Interviewer: The target is a cold-shock protein from Alphaproteobacteria, with this sequence: MAMGTVKWFNPTKGYGFIKPDDGGPDVFVHISAVEKAGHDNLAEGARISYEPKSGRSGKVSAEDLRIE

The starting antibody Fv is: VH: QVQLVQSGAEVKKPGASVKVSCKGSGYNFPDSTIHWVRQAPGQRLEWIGEIFPTFTYTKYNQKFKGRVTLTVDISASTAYMELSSLRSEDTAVYYCARIDLRVGEDIWGQGTLVTVSS VL: DVVMTQSPLSLPVTPGEPASISCRSSQSLMYSNGKNGLNWYLQKPGQSPQLLIYGASNRASGVPDRFSGSGSGTDFTLKISRVEAEDVGVYYCMQSLRQPWTFGQGTKVEIK

A model of the two together, with the target as the first chain:
Amino acid sequence: MAMGTVKWFNPTKGYGFIKPDDGGPDVFVHISAVEKAGHDNLAEGARISYEPKSGRSGKVSAEDLRIE
Amino acid sequence: QVQLVQSGAEVKKPGASVKVSCKGSGYNFPDSTIHWVRQAPGQRLEWIGEIFPTFTYTKYNQKFKGRVTLTVDISASTAYMELSSLRSEDTAVYYCARIDLRVGEDIWGQGTLVTVSS
Amino acid sequence: DVVMTQSPLSLPVTPGEPASISCRSSQSLMYSNGKNGLNWYLQKPGQSPQLLIYGASNRASGVPDRFSGSGSGTDFTLKISRVEAEDVGVYYCMQSLRQPWTFGQGTKVEIK
């Protein structure tokens, strides 16, 4: 479980990024993960916990979101 | 004009694989999620999965776990759905769709009939 | 998976008369902000599905105002105030709150 701050989220395009607390690269978040958490958007600056998941490409996406 | 054009009908034997293409035009392909949905004859629509091209972000209906692979070729503005280990119950029309329910927009491909018979 | 149940499954109608289709979900479709992930599709004979209603009650672009959606939580209704001949086809409710997205059985609307 990681912590971060929503950098931005575009609900029209259906994706955004989280700035991790540990100072690592921004973490991609897709609207599908937001909807699974019961939301239709993420507010810029919101505190959020998530599970970082690596795909086969090595790119990391945020899953299992909880807005704090 | 936004458009999704799918590859033609396929006839396959059980145990084979099929790969359906879906070419998008008239919109920014890399930044739009493509959904795949199928419909067996006389049956309800069934969601297969989604792919977001820019990040190759995929989610699959667990019903198809291990048998379906969604991919994209961004330079060709084309999405693909491959379904392996085909069974007779996989006979259906397969659709790709660009669906945005936040603003109420959707564009569907024309559908691809896949027939699985011995 | 969220189970979607429609009624009726067959709806013969007389042109000019109202029609009503019910959809019930096995769990609430409400987001934390009160919006609902419930949508209505029409599949006309030989065509791909087309979106009619999204978010329970919002008409998609180009959809005539004789179509309206209502409901919240687990119970939703699609109404056609005055059925026209071009309205024939199969109507599906679909939930988009949780993956996999799931559809109802369909309601076949046809002219009697």

Designer: All structures and effects on binding here are computed from a prediction model's assessment of the interface, not measured.

Interviewer: Numbering sequentially along the heavy chain (HC) and light chain (LC), what does HC p.Asp100Glu do?

Designer: Asp100, in CDR-H3, only grazes target Thr12. The mutant is a far better predicted binder and becomes the working design. Glu100 also just grazes Thr12, but HC Val103 now rests against that residue and HC Phe55 against target Lys59. LC Tyr31 gains a hydrogen bond to target Glu35 while leaving target Gly38. The longer acid may help indirectly, by changing how the loop sits.

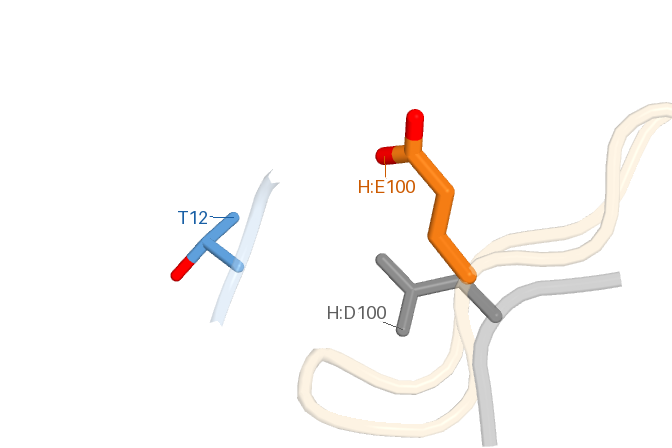
HC p.Asp100Glu beside target Thr12, with the old side chain gray, the new one orange and target residues blue. Each close-up shows one of several predicted models, with close polar atoms joined by dashes; the text goes by what most predictions agree on, which may be fewer bonds.

Interviewer: What about HC p.Val103Arg, in the same loop?

Designer: Val103 lies against target Thr12. The edit is predicted to be neutral, so valine stays. Arginine keeps that contact, perhaps through its hydrocarbon stem, and finds no partner for its charge.

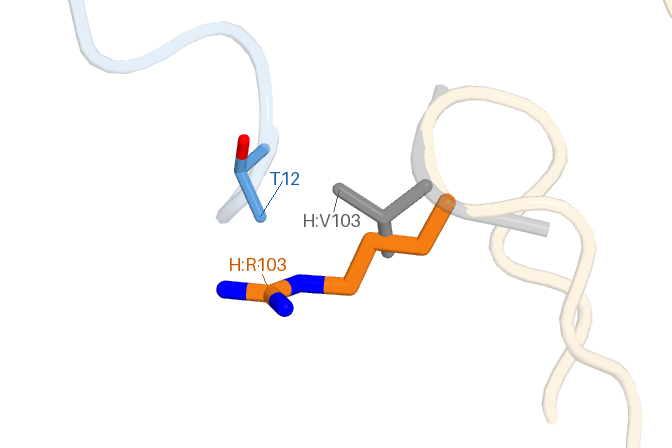
HC p.Val103Arg with target Thr12.

Interviewer: How does HC p.Thr54Leu fare?

Designer: Thr54, in CDR-H2, hydrogen-bonds through its backbone to target Lys59. This mutant ranks better and is carried forward. Leucine keeps the backbone bond, while HC Asp31 gains packing and a salt bridge with target Lys13. A small shift of the neighboring loops could be responsible, since leucine's own contacts don't explain the gain.

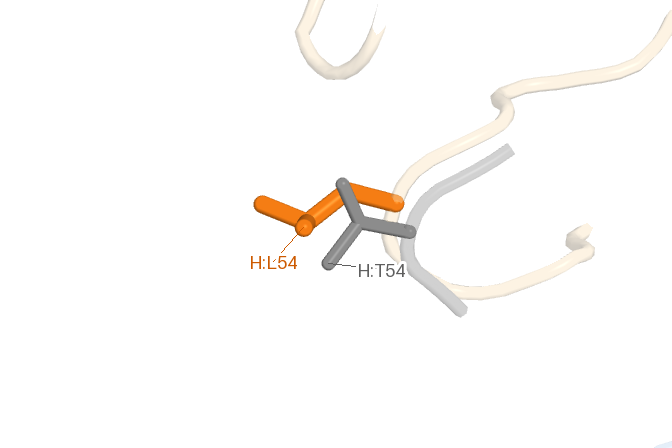
HC p.Thr54Leu, with no target residue near enough to be drawn.

Interviewer: And HC p.Thr56Ile, further along CDR-H2?

Designer: Thr56 lightly brushes Ser57 in a target loop. The mutant ranks about level with the working design, which keeps threonine. Isoleucine fits more closely against Ser57, but extra hydrocarbon beside a small polar residue apparently adds little.

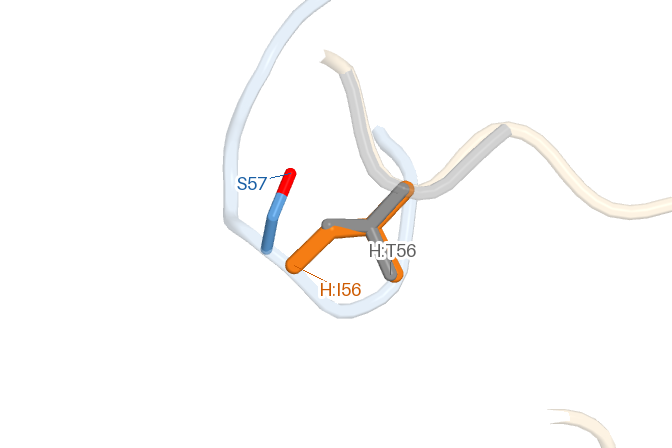
HC p.Thr56Ile with target Ser57.

Interviewer: What happens with LC p.Asn33Arg?

Designer: Asn33, in CDR-L1, hydrogen-bonds to target Asp40. The edit is computed to be strongly unfavorable and is dropped. Although arginine can pair with an acid, here it makes no lasting target contact, and LC Tyr31 loses its hold on target Glu35 and Asp40. Arginine is probably too long for a spot that suits a short amide.

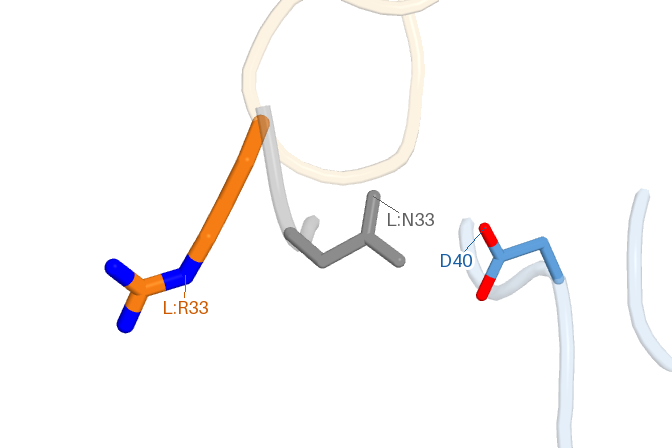
LC p.Asn33Arg with target Asp40.

Interviewer: What does the calculation make of HC p.Lys59Tyr?

Designer: This CDR-H2 lysine forms a salt bridge with Glu63 on a target strand. The mutant is a much poorer predicted binder, so lysine remains. Tyrosine merely skims target Lys36, and HC Tyr57 loses both its hydrogen bond to Glu63 and its contact with target Ser61. The charge pair likely steadies this whole patch.

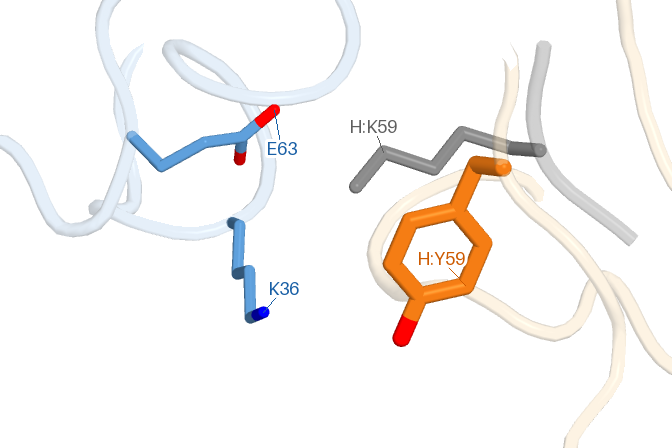
HC p.Lys59Tyr with target Lys36 and Glu63.

Interviewer: How about HC p.Arg98Phe?

Designer: Arg98, at the base of CDR-H3, sits near target Lys13, another positive charge. The calculation shows no real preference, and the working design is unchanged. Phenylalanine removes the like-charge pairing but has no stable contact with the target. Any repulsion may be too mild to matter.

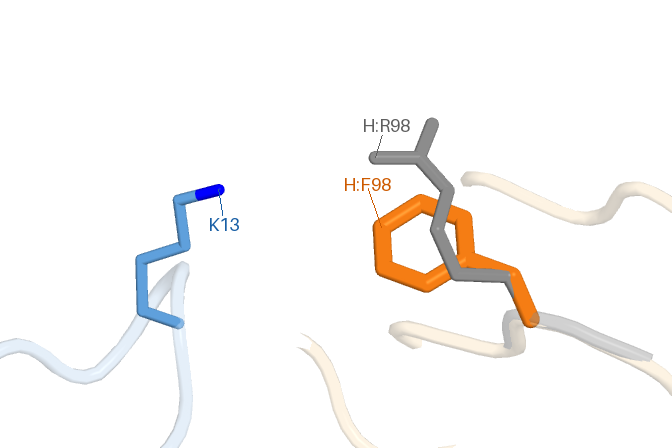
HC p.Arg98Phe with target Lys13.

Interviewer: What follows from HC p.Phe55Ile?

Designer: Phe55, in CDR-H2, nestles against target Phe17, Phe28 and Lys59. The mutant ranks worse and is set aside. Isoleucine keeps Phe28 and Lys59 and adds a backbone hydrogen bond to target Ser57, but it misses Phe17, and HC Leu54 loses its backbone bond to target Lys59. A side chain that branches so near the backbone may fit this loop poorly.

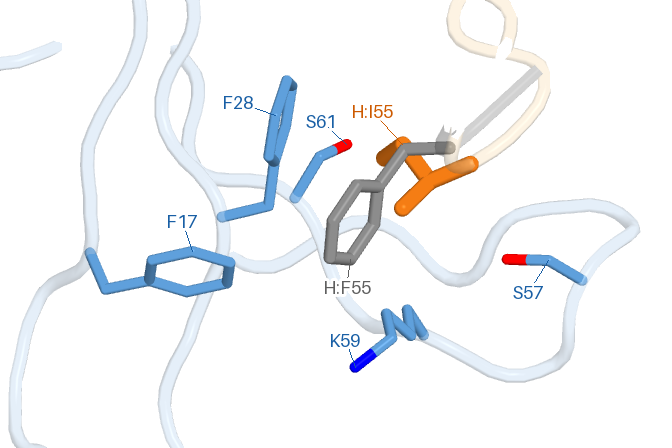
HC p.Phe55Ile with target Phe17, Phe28, Ser57, Lys59 and Ser61.

Interviewer: And HC p.Arg102Phe, in CDR-H3?

Designer: Arg102 lies against target Pro11 and Asp40, forming a salt bridge with Asp40 and a hydrogen bond to its backbone. The edit is predicted to be highly deleterious and is not kept. Phenylalanine still touches Asp40, but the polar links and the Pro11 contact disappear, as does the bond from LC Tyr31 to target Glu35. A nonpolar ring presumably cannot replace a positive hydrogen-bond donor beside this acid.

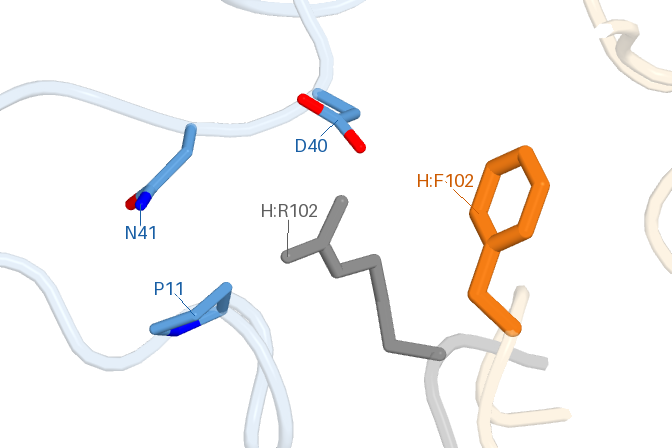
HC p.Arg102Phe with target Pro11, Asp40 and Asn41.

Interviewer: What if HC p.Asp31Trp comes together with LC p.Gln99Pro?

Designer: Asp31, in CDR-H1, contacts target Tyr15 and forms the salt bridge with target Lys13. Gln99, in CDR-L3, hydrogen-bonds to target Ser32. The pair is heavily disfavored by the calculation, and neither edit is retained. Tryptophan keeps only Tyr15, proline has no steady partner, and HC Leu54 loses its backbone bond. Each edit removes a polar link, so either could be responsible.

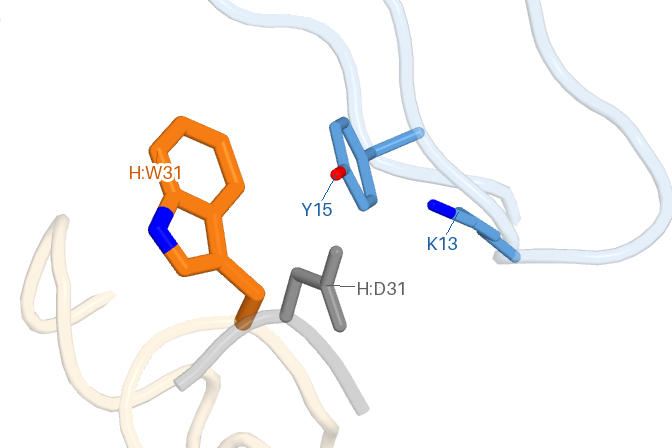
HC p.Asp31Trp with target Lys13 and Tyr15.

Interviewer: How does HC p.Glu50Thr with LC p.Tyr31Lys compare?

Designer: Glu50, in CDR-H2, hydrogen-bonds to target Ser32. Tyr31, in CDR-L1, lies across target Glu35, His39 and Asp40 and hydrogen-bonds to Glu35. This mutant ranks far below the working design and is discarded. Threonine hardly reaches Ser32, and lysine only brushes target Gly38 and Asp40. Lost reach and lost ring surface are both plausible causes, and this pairing cannot separate them.

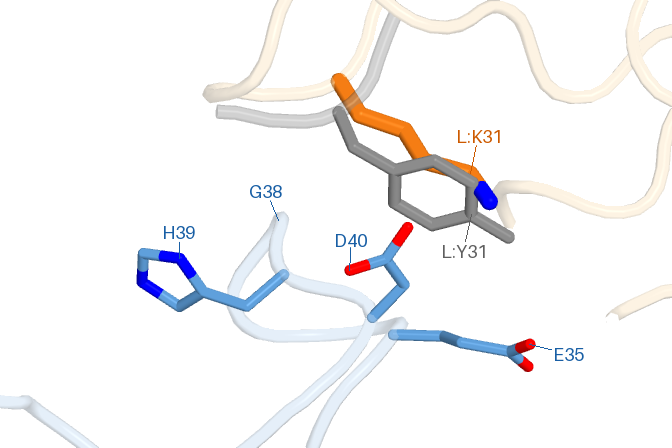
LC p.Tyr31Lys with target Glu35, Gly38, His39 and Asp40.

Interviewer: What about combining HC p.Phe55Ile with HC p.Glu100Asp?

Designer: Phe55 meets target Phe17, Phe28 and Lys59, while Glu100 sits at the fringe of target Thr12 and Lys13. The combination is a far poorer predicted binder, so both residues stay. The modelled complex is too uncertain for its contacts to be read. Isoleucine alone costs less, which suggests that returning to aspartate adds to the loss.

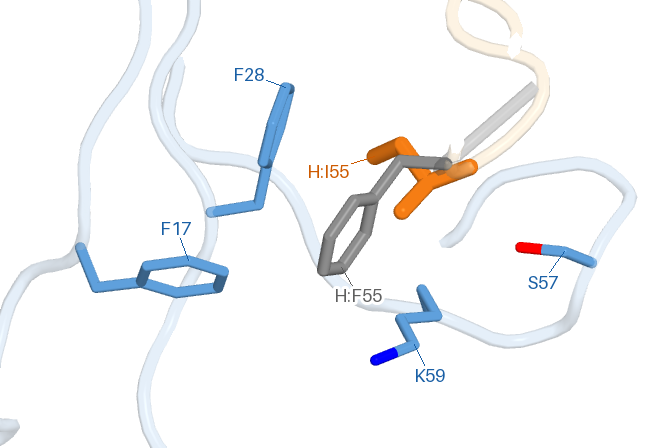
HC p.Phe55Ile with target Phe17, Phe28, Ser57 and Lys59.

Interviewer: And HC p.Phe55Met with HC p.Glu105Gln?

Designer: Phe55 starts from those same contacts, and Glu105, in CDR-H3, has no persistent contact with the target. Together the edits are computed to be favorable, and both enter the working design. Methionine holds target Phe28 and Lys59 but not Phe17, and Gln105 still has no partner. Unlike isoleucine, methionine leaves the HC Leu54 backbone bond intact. Its flexibility may suit the site, or removing the charge at 105 may help, but neither edit can be credited alone.

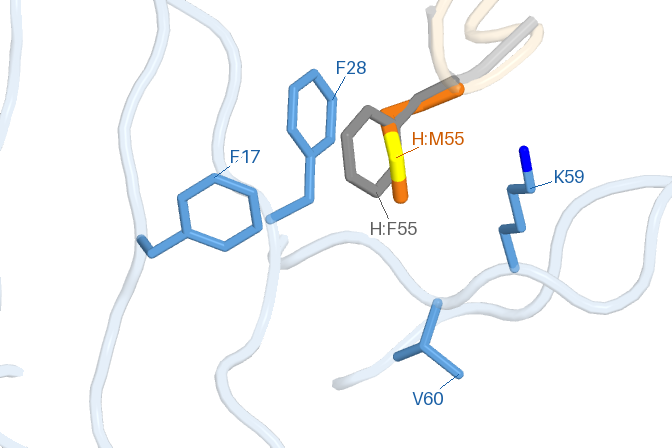
HC p.Phe55Met with target Phe17, Phe28, Lys59 and Val60.

Interviewer: What comes of HC p.Met55Leu plus LC p.Leu97Tyr?

Designer: Met55 rests against target Phe28 and Lys59, and Leu97, in CDR-L3, just reaches target Glu35. The mutant ranks much worse and is not adopted. Leu55 keeps methionine's partners, and Tyr97 only grazes target Glu35 and Gly38. Meanwhile, HC Arg102 moves its salt bridge from target Asp40 to Glu35. That rearrangement may be the cost, though which edit drives it is unclear.

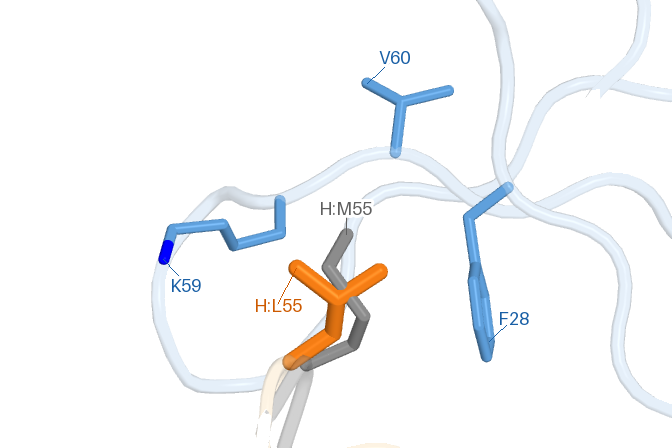
HC p.Met55Leu with target Phe28, Lys59 and Val60.

Interviewer: How about HC p.Thr33Ser with HC p.Val103Asn?

Designer: Thr33, in CDR-H1, both presses against and hydrogen-bonds to target His30, and Val103 contacts target Thr12. The pair is predicted to be strongly deleterious, leaving the working design as it is. Serine keeps the bond but loses the packing, while asparagine still meets Thr12. Target Ser32 loses its bonds to HC Glu50 and LC Gln99, taking up HC Tyr57 instead, and HC Arg102 again switches from target Asp40 to Glu35. Threonine's methyl group may help align this network, but its effect is not isolated.

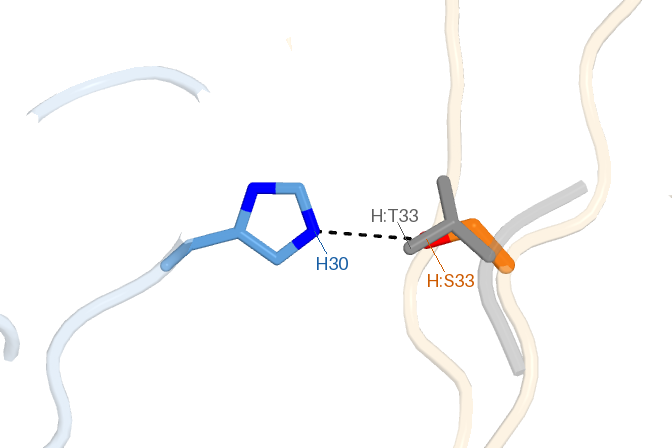
HC p.Thr33Ser with target His30.

Interviewer: Which design ranks best overall?

Designer: The one carrying HC p.Thr54Leu, p.Phe55Met, p.Asp100Glu and p.Glu105Gln, with LC unchanged. It is a far better predicted binder than the start, and its interface is modelled with confidence. Its sequence is: VH: QVQLVQSGAEVKKPGASVKVSCKGSGYNFPDSTIHWVRQAPGQRLEWIGEIFPLMTYTKYNQKFKGRVTLTVDISASTAYMELSSLRSEDTAVYYCARIELRVGQDIWGQGTLVTVSS VL: DVVMTQSPLSLPVTPGEPASISCRSSQSLMYSNGKNGLNWYLQKPGQSPQLLIYGASNRASGVPDRFSGSGSGTDFTLKISRVEAEDVGVYYCMQSLRQPWTFGQGTKVEIK

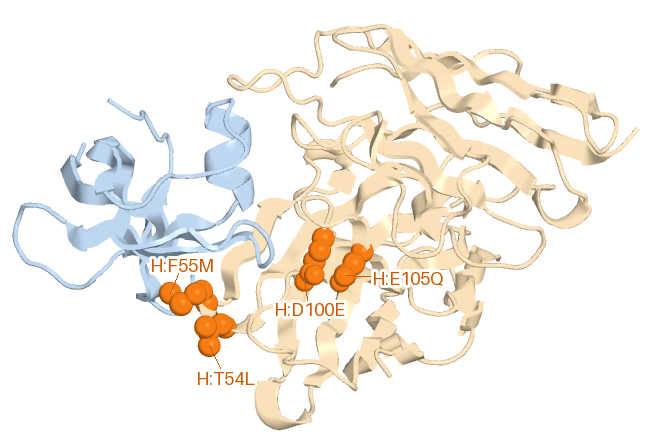
The final complex, with the target pale blue, the binder pale orange and side chains that differ from the start as orange spheres.

Interviewer: So what does this target want from a binder?

Designer: The predictions favor an aromatic and hydrophobic patch surrounded by well-matched polar groups. HC Phe52 and Tyr57 cover the target's strand face around Tyr15, Phe28 and His30, with HC Thr33 at His30. HC 55 suits methionine or phenylalanine against target Phe28, with the neighboring backbone bond to target Lys59 preserved.

Around that patch, they favor complementary charges: HC Asp31 for target Lys13, HC Lys59 for target Glu63, and HC Arg102 for target Asp40. HC Glu50 and LC Gln99 supply polar side chains long enough to reach target Ser32. LC Tyr31 lays a ring across target Glu35, His39 and Asp40, and LC Asn33 offers Asp40 a short amide. Glutamate at HC 100 and leucine at HC 54 are also favored, apparently for indirect reasons.

The predictions argue against aromatic replacements for the salt bridges at HC 59 and 102, arginine at LC 33, isoleucine at HC 55 and the shorter acid at HC 100. More tentatively, they disfavor changes that draw HC Arg102 away from target Asp40.